# Fitting a minibinder to a secreted protein from Alphaproteobacteria

The surface covered by the starting binder combined a largely nonpolar loop with a helical face bearing both acidic and basic side chains. It belonged to a secreted protein from Alphaproteobacteria, of which the sequence here may be a single domain. All structures and shifts in binding came from computation, not experiment.

Target sequence: MALLKQTWAVMVLLSWGSASAAGSCLPPVQPWMPTNADDVQEYADLLRRDAETYFADVERYFRCLDQQRREVFEQAREISEEYARVLELVDGVRK

Starting minibinder, 65 residues: DPESEEEDFQQLLEYLFAPKIVQNFLEDGDEEYLFEKLKVYAKFQGISEEIAEEAFDLFLELMAQ

Folding the sequences together gives this model.
Amino acid sequence: MALLKQTWAVMVLLSWGSASAAGSCLPPVQPWMPTNADDVQEYADLLRRDAETYFADVERYFRCLDQQRREVFEQAREISEEYARVLELVDGVRK
Amino acid sequence: DPESEEEDFQQLLEYLFAPKIVQNFLEDGDEEYLFEKLKVYAKFQGISEEIAEEAFDLFLELMAQ
Repeated sequence: MALLKQTWAVMVLLSWGSASAAGSCLPPVQPWMPTNADDVQEYADLLRRDAETYFADVERYFRCLDQQRREVFEQAREISEEYARVLELVDGVRK
Repeated sequence: DPESEEEDFQQLLEYLFAPKIVQNFLEDGDEEYLFEKLKVYAKFQGISEEIAEEAFDLFLELMAQ
């Protein structure tokens, strides 16, 4: 009786670790891009820095997405193997 | 008017605390760059530079904690 309640507490504590592993990739912020000559001339240094930051952020974002893609692919491969074993069990039962 | 200024102030803080903005600031620590970005955003939104200065001062205070 008491052991069942302690397993619930352990499961709750483990869920905290899952939240920290969410692996959310932060997309880059779109920079302000004026088209009129006066704004471009006045803010040229800011525009250059914004563009450089944006392209660096795009590269980091794509690397993050590639890592997530690899992780999901590996999980899908593992699930596919487990599912194949389940189908073999079901086929053996339904003879 | 004071109610509009409070809304403007809150809008600028929400801009500064966007997760990507915070992440970039934590990485480079470039106060002048972020403040210039904030001032341009505020200008585009019709928000005074005075409110932008107040919002940025509060942001730096909160990030220092």

Binder helix 2 lay against target loop residues L26 and V29 and reached the target's charged R49, D57 and R60. Helix 3 covered target W32, Y43, L46, R49, D50 and T53. Each mutant was made from, and compared with, the best design so far, called the parent.

## 1. N24L + Y33E

Binder N24 hydrogen-bonded to target D57, while binder Y33 rested on target L46 and R49 and hydrogen-bonded to D50 and T53. Adding N24L + Y33E was predicted to weaken binding. No reliable pose emerged. Leucine's side chain cannot form hydrogen bonds, and glutamate may have been repelled by target D50.

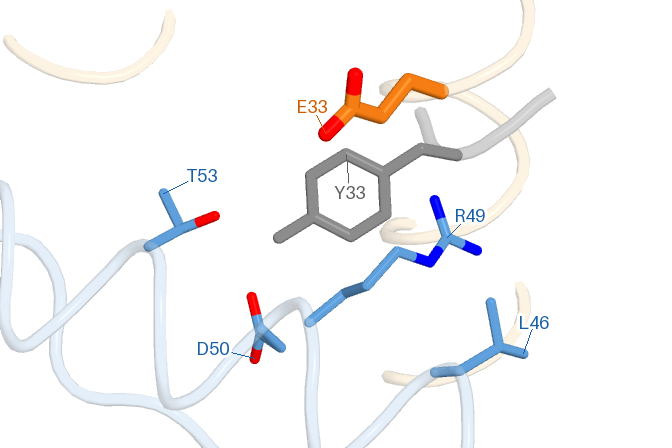
Y33E, with the old side chain in gray, the new one in orange, and target L46, R49, D50 and T53 in blue. Throughout, dashed lines are the polar contacts of just the one model drawn; a bond that most other predictions lack is treated as absent in the text.

## 2. I21F + N24L + D30S

Binder I21 had no steady partner, N24 bonded to target D57, and D30 formed a salt bridge with target R49. Checked in silico, the mutant looked like a downgrade. Its placement was uncertain, perhaps because it gave up polar links to both target residues.

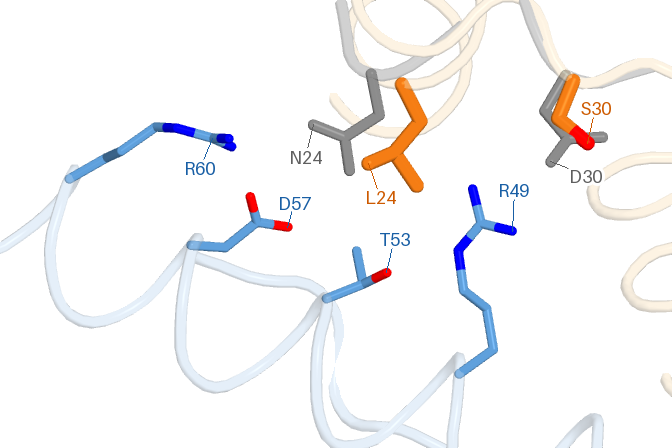
N24L and D30S near target R49, T53, D57 and R60, with the mutant laid onto the parent's pose.

## 3. P19S + I21F + K37Q

Binder P19 touched target L26, I21 made no lasting contact, and K37 paired with target D50. All told, this mutant was expected to bind more weakly. It found no convincing pose. Removing the positive charge opposite target D50 was one plausible cause.

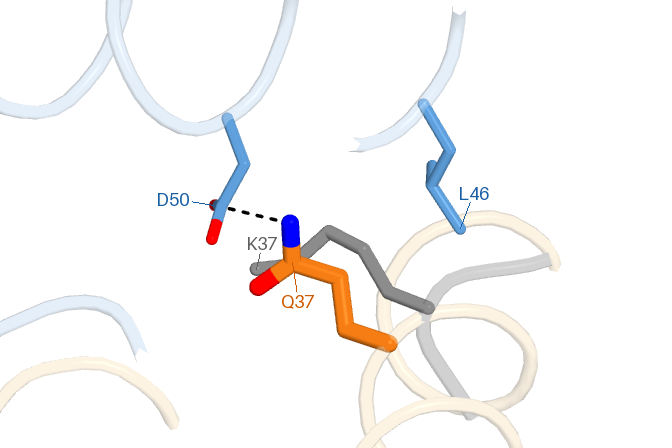
K37Q beside target L46 and D50.

## 4. Q23M + E27G + Y33K

Binder Q23 lay on target L26, E27 paired with target R60, and Y33 spanned target L46, R49, D50 and T53. Adding these edits gave weaker predicted binding, and the arrangement of the complex was unresolved. Glycine may have loosened helix 2, and lysine probably replaced the tyrosine ring poorly beside the target's positive R49.

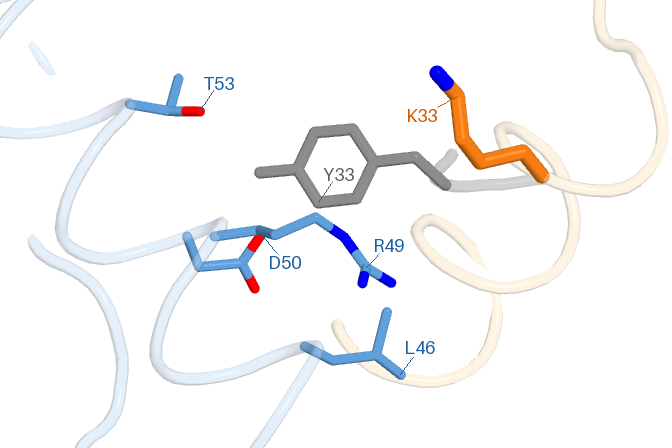
Y33K among target L46, R49, D50 and T53.

## 5. E27W + K43L

Binder E27 formed a salt bridge with target R60, and binder K43 hydrogen-bonded to target Y43. In silico, the pair looked like a wash, and the parent was kept. Tryptophan lay against target R60, while leucine only grazed target Y43. Binder K20 also ceased to crowd the like charge of target R60, so new packing and reduced repulsion may have offset the lost polar bonds.

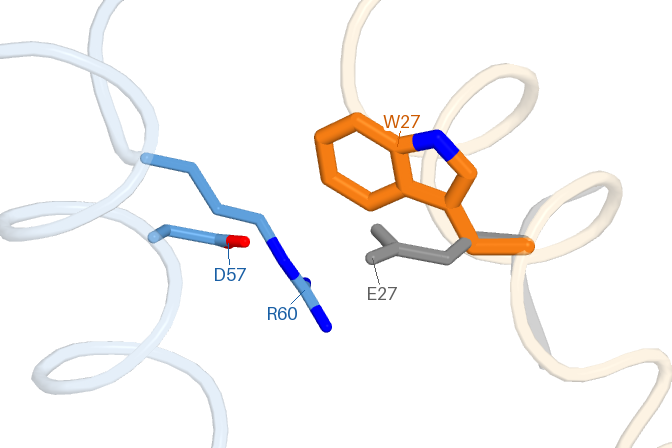
E27W near target D57 and R60, with the parent laid onto the mutant's pose.

## 6. K20N + K37Q + V40L

Binder K20 touched target V29 and paired with D57, binder K37 paired with target D50, and binder V40 nestled among target W32, Y43 and L46. Overall, the mutant was computed to bind more weakly. It could not be placed reliably. Neutralizing the lysines ruled out their salt bridges, and leucine may have been too large for the valine's niche.

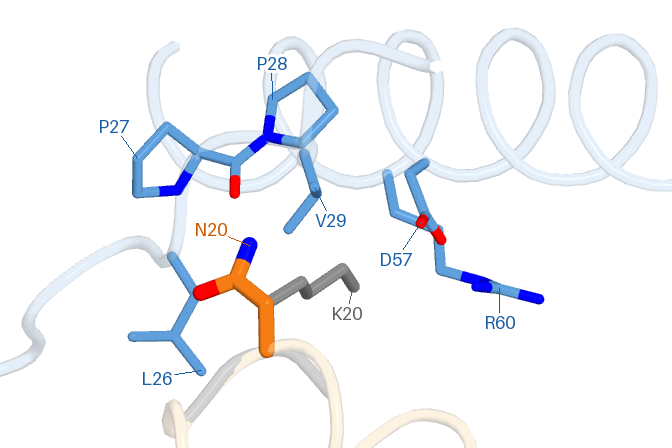
K20N near target L26, V29, D57 and R60, with the mutant laid onto the parent's pose.

## 7. L13M + L58F

Neither binder L13, in helix 1, nor L58, in helix 4, had a steady target contact. Adding L13M + L58F was predicted to tighten binding, and the mutant became the parent.

Methionine settled against target W8 and phenylalanine against target K5. Binder F9 also reached target M1 and L4, and binder E6 hydrogen-bonded to the backbone of target M1. The gain probably came from extending the interface onto the target's N-terminal helix, though neither edit could be credited alone.

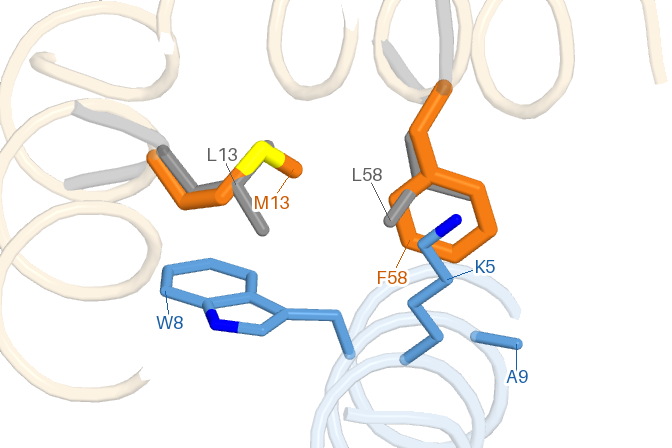
L58F and L13M near target K5, W8 and A9, with the previous parent laid onto the new pose.

## 8. E14K + K43L

Binder E14 rested on target W8, and binder K43 bonded to target Y43. Checked computationally, the pair appeared to be a step down. The new lysine still lay on target W8, but leucine scarcely reached target Y43, and binder Q65 left target W16. Because K43L had also appeared in the neutral mutant 5, the charge reversal may have contributed, or E27W may earlier have masked a cost.

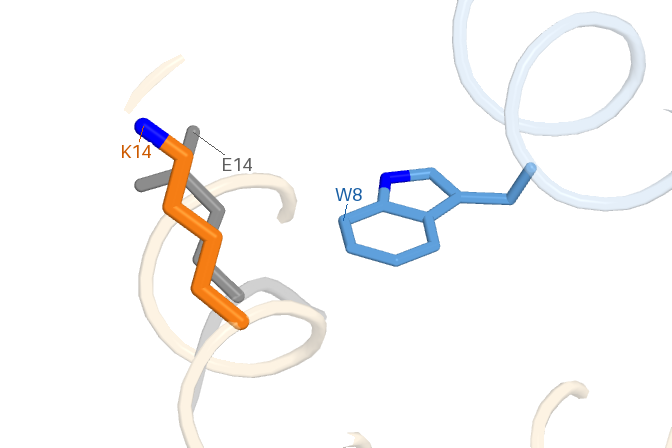
E14K beside target W8.

## 9. K20Q + K37R + F44V

Binder K20 touched target V29 and paired with D57, but sat near the target's positive R60. Binder K37 now only brushed target L46 and D50, and binder F44 lay on target W32. All told, the mutant bound more strongly in the prediction and became the parent.

Glutamine hydrogen-bonded to target D57 and touched L26, arginine restored the salt bridge to target D50, and valine kept contact with target W32. Binder I21 gained target V29, although binder Y33 lost its bond to target T53. Less repulsion and arginine's longer reach were plausible contributors.

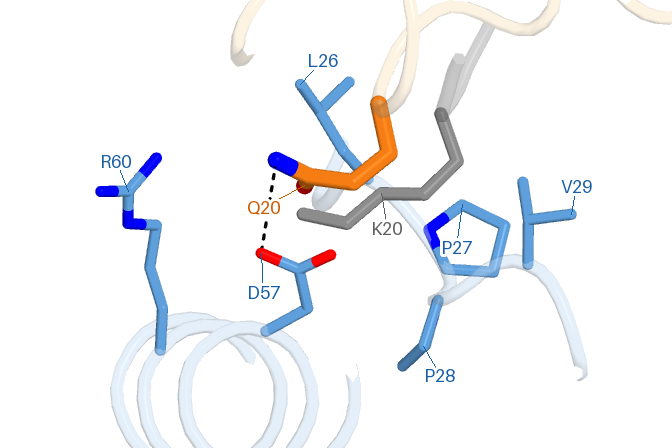
K20Q among target L26, P27, P28, V29, D57 and R60.

## 10. E14G + F58L

Binder E14 lay against target W8, and binder F58 against target K5. Introducing E14G + F58L was expected to loosen binding. Leucine still met target K5, but glycine hardly touched W8, and binder E6 and Q10 lost their hydrogen bonds to target M1 and W8. Glycine may have unsettled helix 1, and the smaller leucine may have offered less surface.

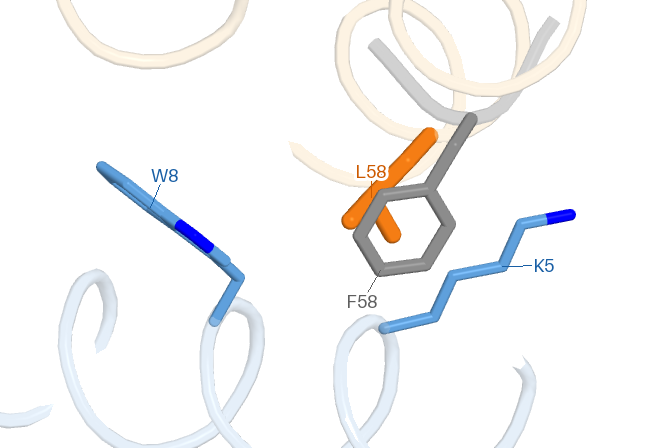
F58L beside target K5 and W8.

## 11. A18N + Q23R

Binder A18, in a loop, skimmed target V29, while binder Q23 rested on target L26. In silico, the pair looked like an upgrade, and it was carried forward.

Asparagine remained marginal, whereas arginine lay along both target L26 and R60, despite sharing the latter's charge. Binder Q20 moved its hydrogen bond from target D57 to the backbone of target L26 and gained contact with V29. A closer fit to the loop may have outweighed the repulsion.

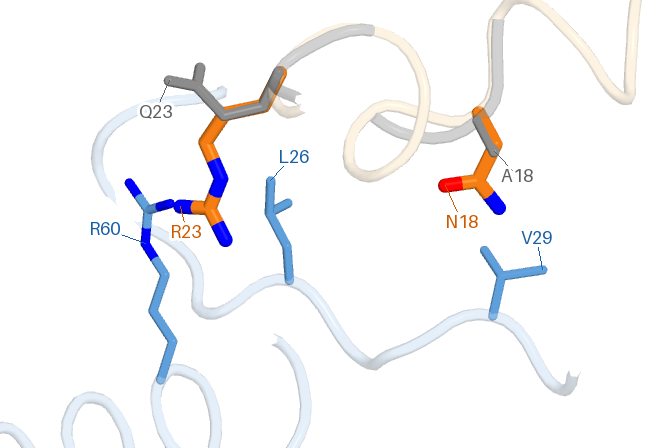
Q23R and A18N near target L26, V29 and R60.

## 12. E6V + I21V

Binder E6 touched target M1 and bonded to its backbone, while binder I21 lay on target V29. Taken together, the edits gave weaker modelled binding. Binder V6 kept the contact without the hydrogen bond, and V21 fell almost out of reach of target V29. Binder Q20 also left that residue, and binder R37 lost its salt bridge, suggesting that small trims had disturbed the wider fit.

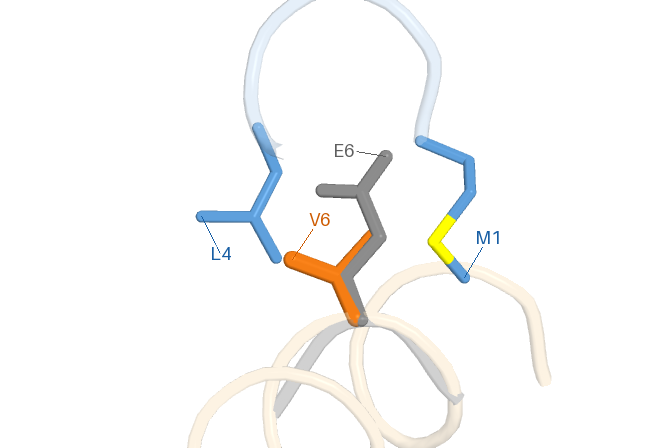
E6V beside target M1 and L4.

## 13. F17E + V44Q

Binder F17 covered target W8 and V12, and binder V44 touched target W32. Adding these edits was predicted to weaken binding. Glutamine stayed on target W32, but glutamate found no steady partner, and binder E6 and F9 let go of target M1. A charge probably suited the nonpolar patch poorly, loosening helix 1's hold.

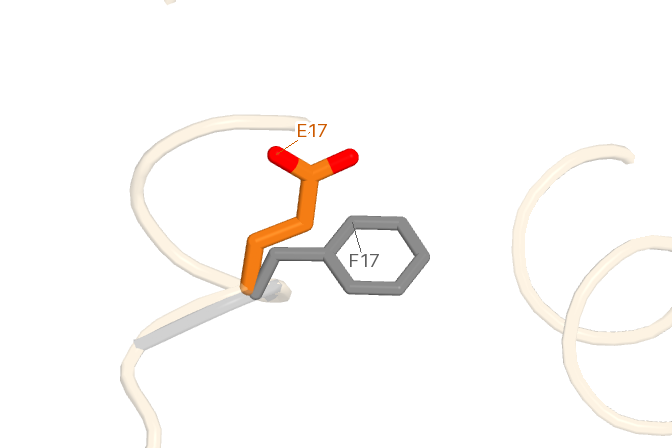
F17E, with the parent laid onto the mutant's pose and no target residue close enough to be drawn.

## 14. M13E + R37M

Binder M13 leaned on target W8, and binder R37 paired with target D50. Checked in silico, the mutant looked like a severe downgrade, with no dependable pose. Placing a charge against an aromatic ring while removing one opposite an acid likely damaged separate parts of the interface at once.

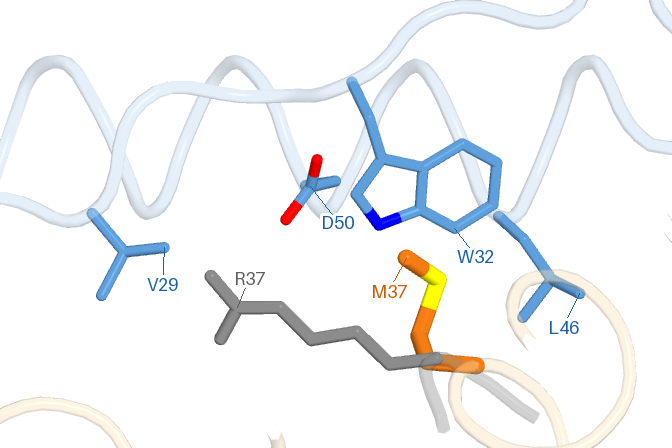
R37M among target V29, W32, L46 and D50.

## 15. E6A + R23A

Binder E6 held target M1, and binder R23 lay along target L26 and R60. All told, the mutant was expected to bind more weakly. The alanines made only glancing contacts, while binder P19 and Q20 slipped off target L26 and V29, respectively. Any relief of repulsion near target R60 apparently failed to repay the lost contacts.

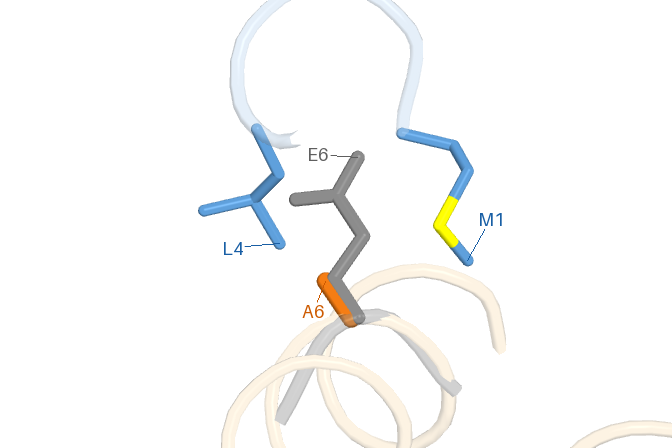
E6A beside target M1 and L4.

## 16. R23E + K43Y

Binder R23 touched target L26 and R60, while binder K43 bonded to target Y43 and now also paired with target D39. Adding R23E + K43Y lowered the predicted affinity.

Glutamate formed a salt bridge with target R60, and the new tyrosine rested on target W32. However, the lysine's polar bonds disappeared, and binder Q20 left target V29. These losses may have cost more than the new charge pair supplied.

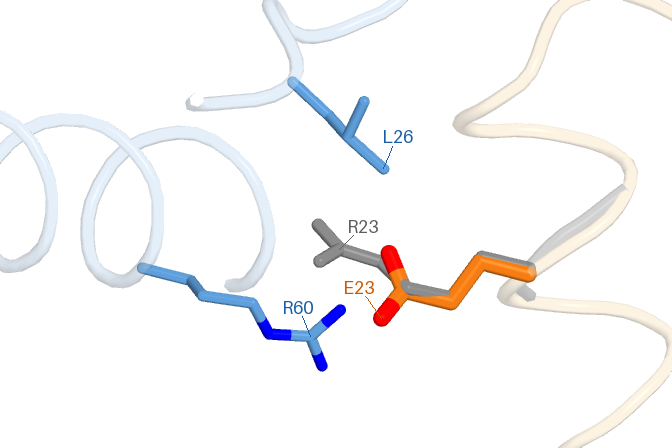
R23E beside target L26 and R60.

## 17. N18V + Y33D

Binder N18 grazed target V29, while binder Y33 lay across target L46, R49 and D50 and hydrogen-bonded to the last. In silico, the pair looked like a large downgrade.

Valine stayed peripheral. Aspartate and binder E36 formed salt bridges with target R49, but the ring's contacts were gone, and binder Q20 and I21 loosened their hold on the target loop. Charge pairing seemed a poor substitute for tyrosine's combined packing and hydrogen bonding.

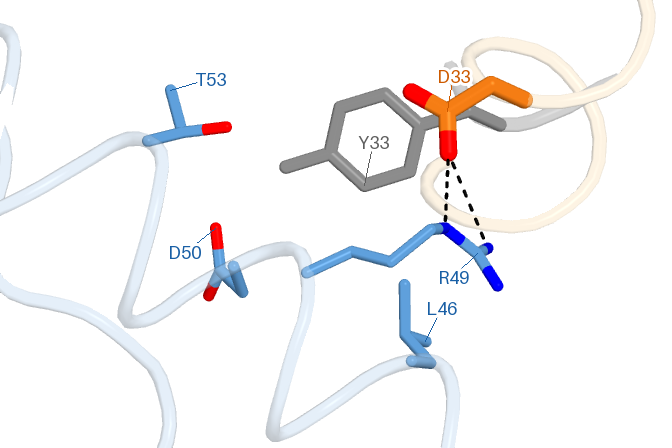
Y33D among target L46, R49, D50 and T53.

## What the predictions favored

The best design was mutant 11, carrying L13M + A18N + K20Q + Q23R + K37R + F44V + L58F. It was predicted to bind far better than the start, with a confidently modelled interface.

Final sequence: DPESEEEDFQQLMEYLFNPQIVRNFLEDGDEEYLFERLKVYAKVQGISEEIAEEAFDFFLELMAQ

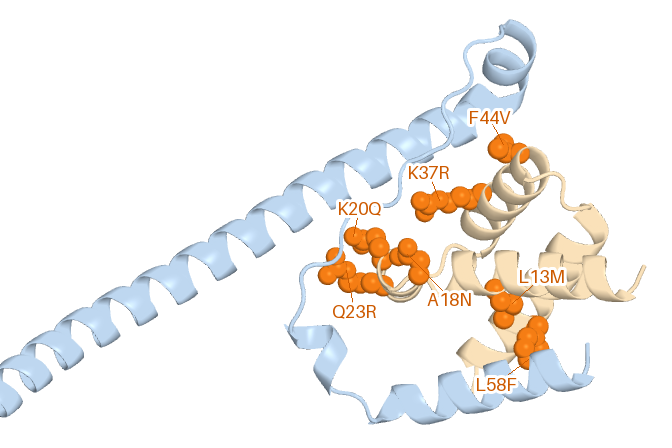
The final complex, with the target in pale blue, the binder in pale orange, and side chains that differ from the start as orange spheres.

Because edits always came in groups, the preference at each position remained an inference. On the target's N-terminal helix, the predictions favored substantial nonpolar side chains: binder M13 and F17 around target W8, and binder F9 and F58 against target K5. Binder E6 added a hydrogen bond at the target's first residue.

Along the target loop, they favored a neutral hydrogen-bonding glutamine at binder position 20, isoleucine at 21 and a long arginine at 23. On the charged helical face, they favored binder Y33 and R37 at target D50, and binder K43 at target D39 and Y43. Binder N24 met target D57, binder D28 and D30 paired with target R49, and compact valines at binder positions 40 and 44 sufficed against target W32.

The predictions disfavored mutants that put charges at binder positions 13, 17 or 33, neutralized position 37, introduced glycine into helices, or shortened the side chains at 6, 21 and 23. New salt bridges did not rescue predicted binding when established packing and hydrogen bonds were lost alongside them.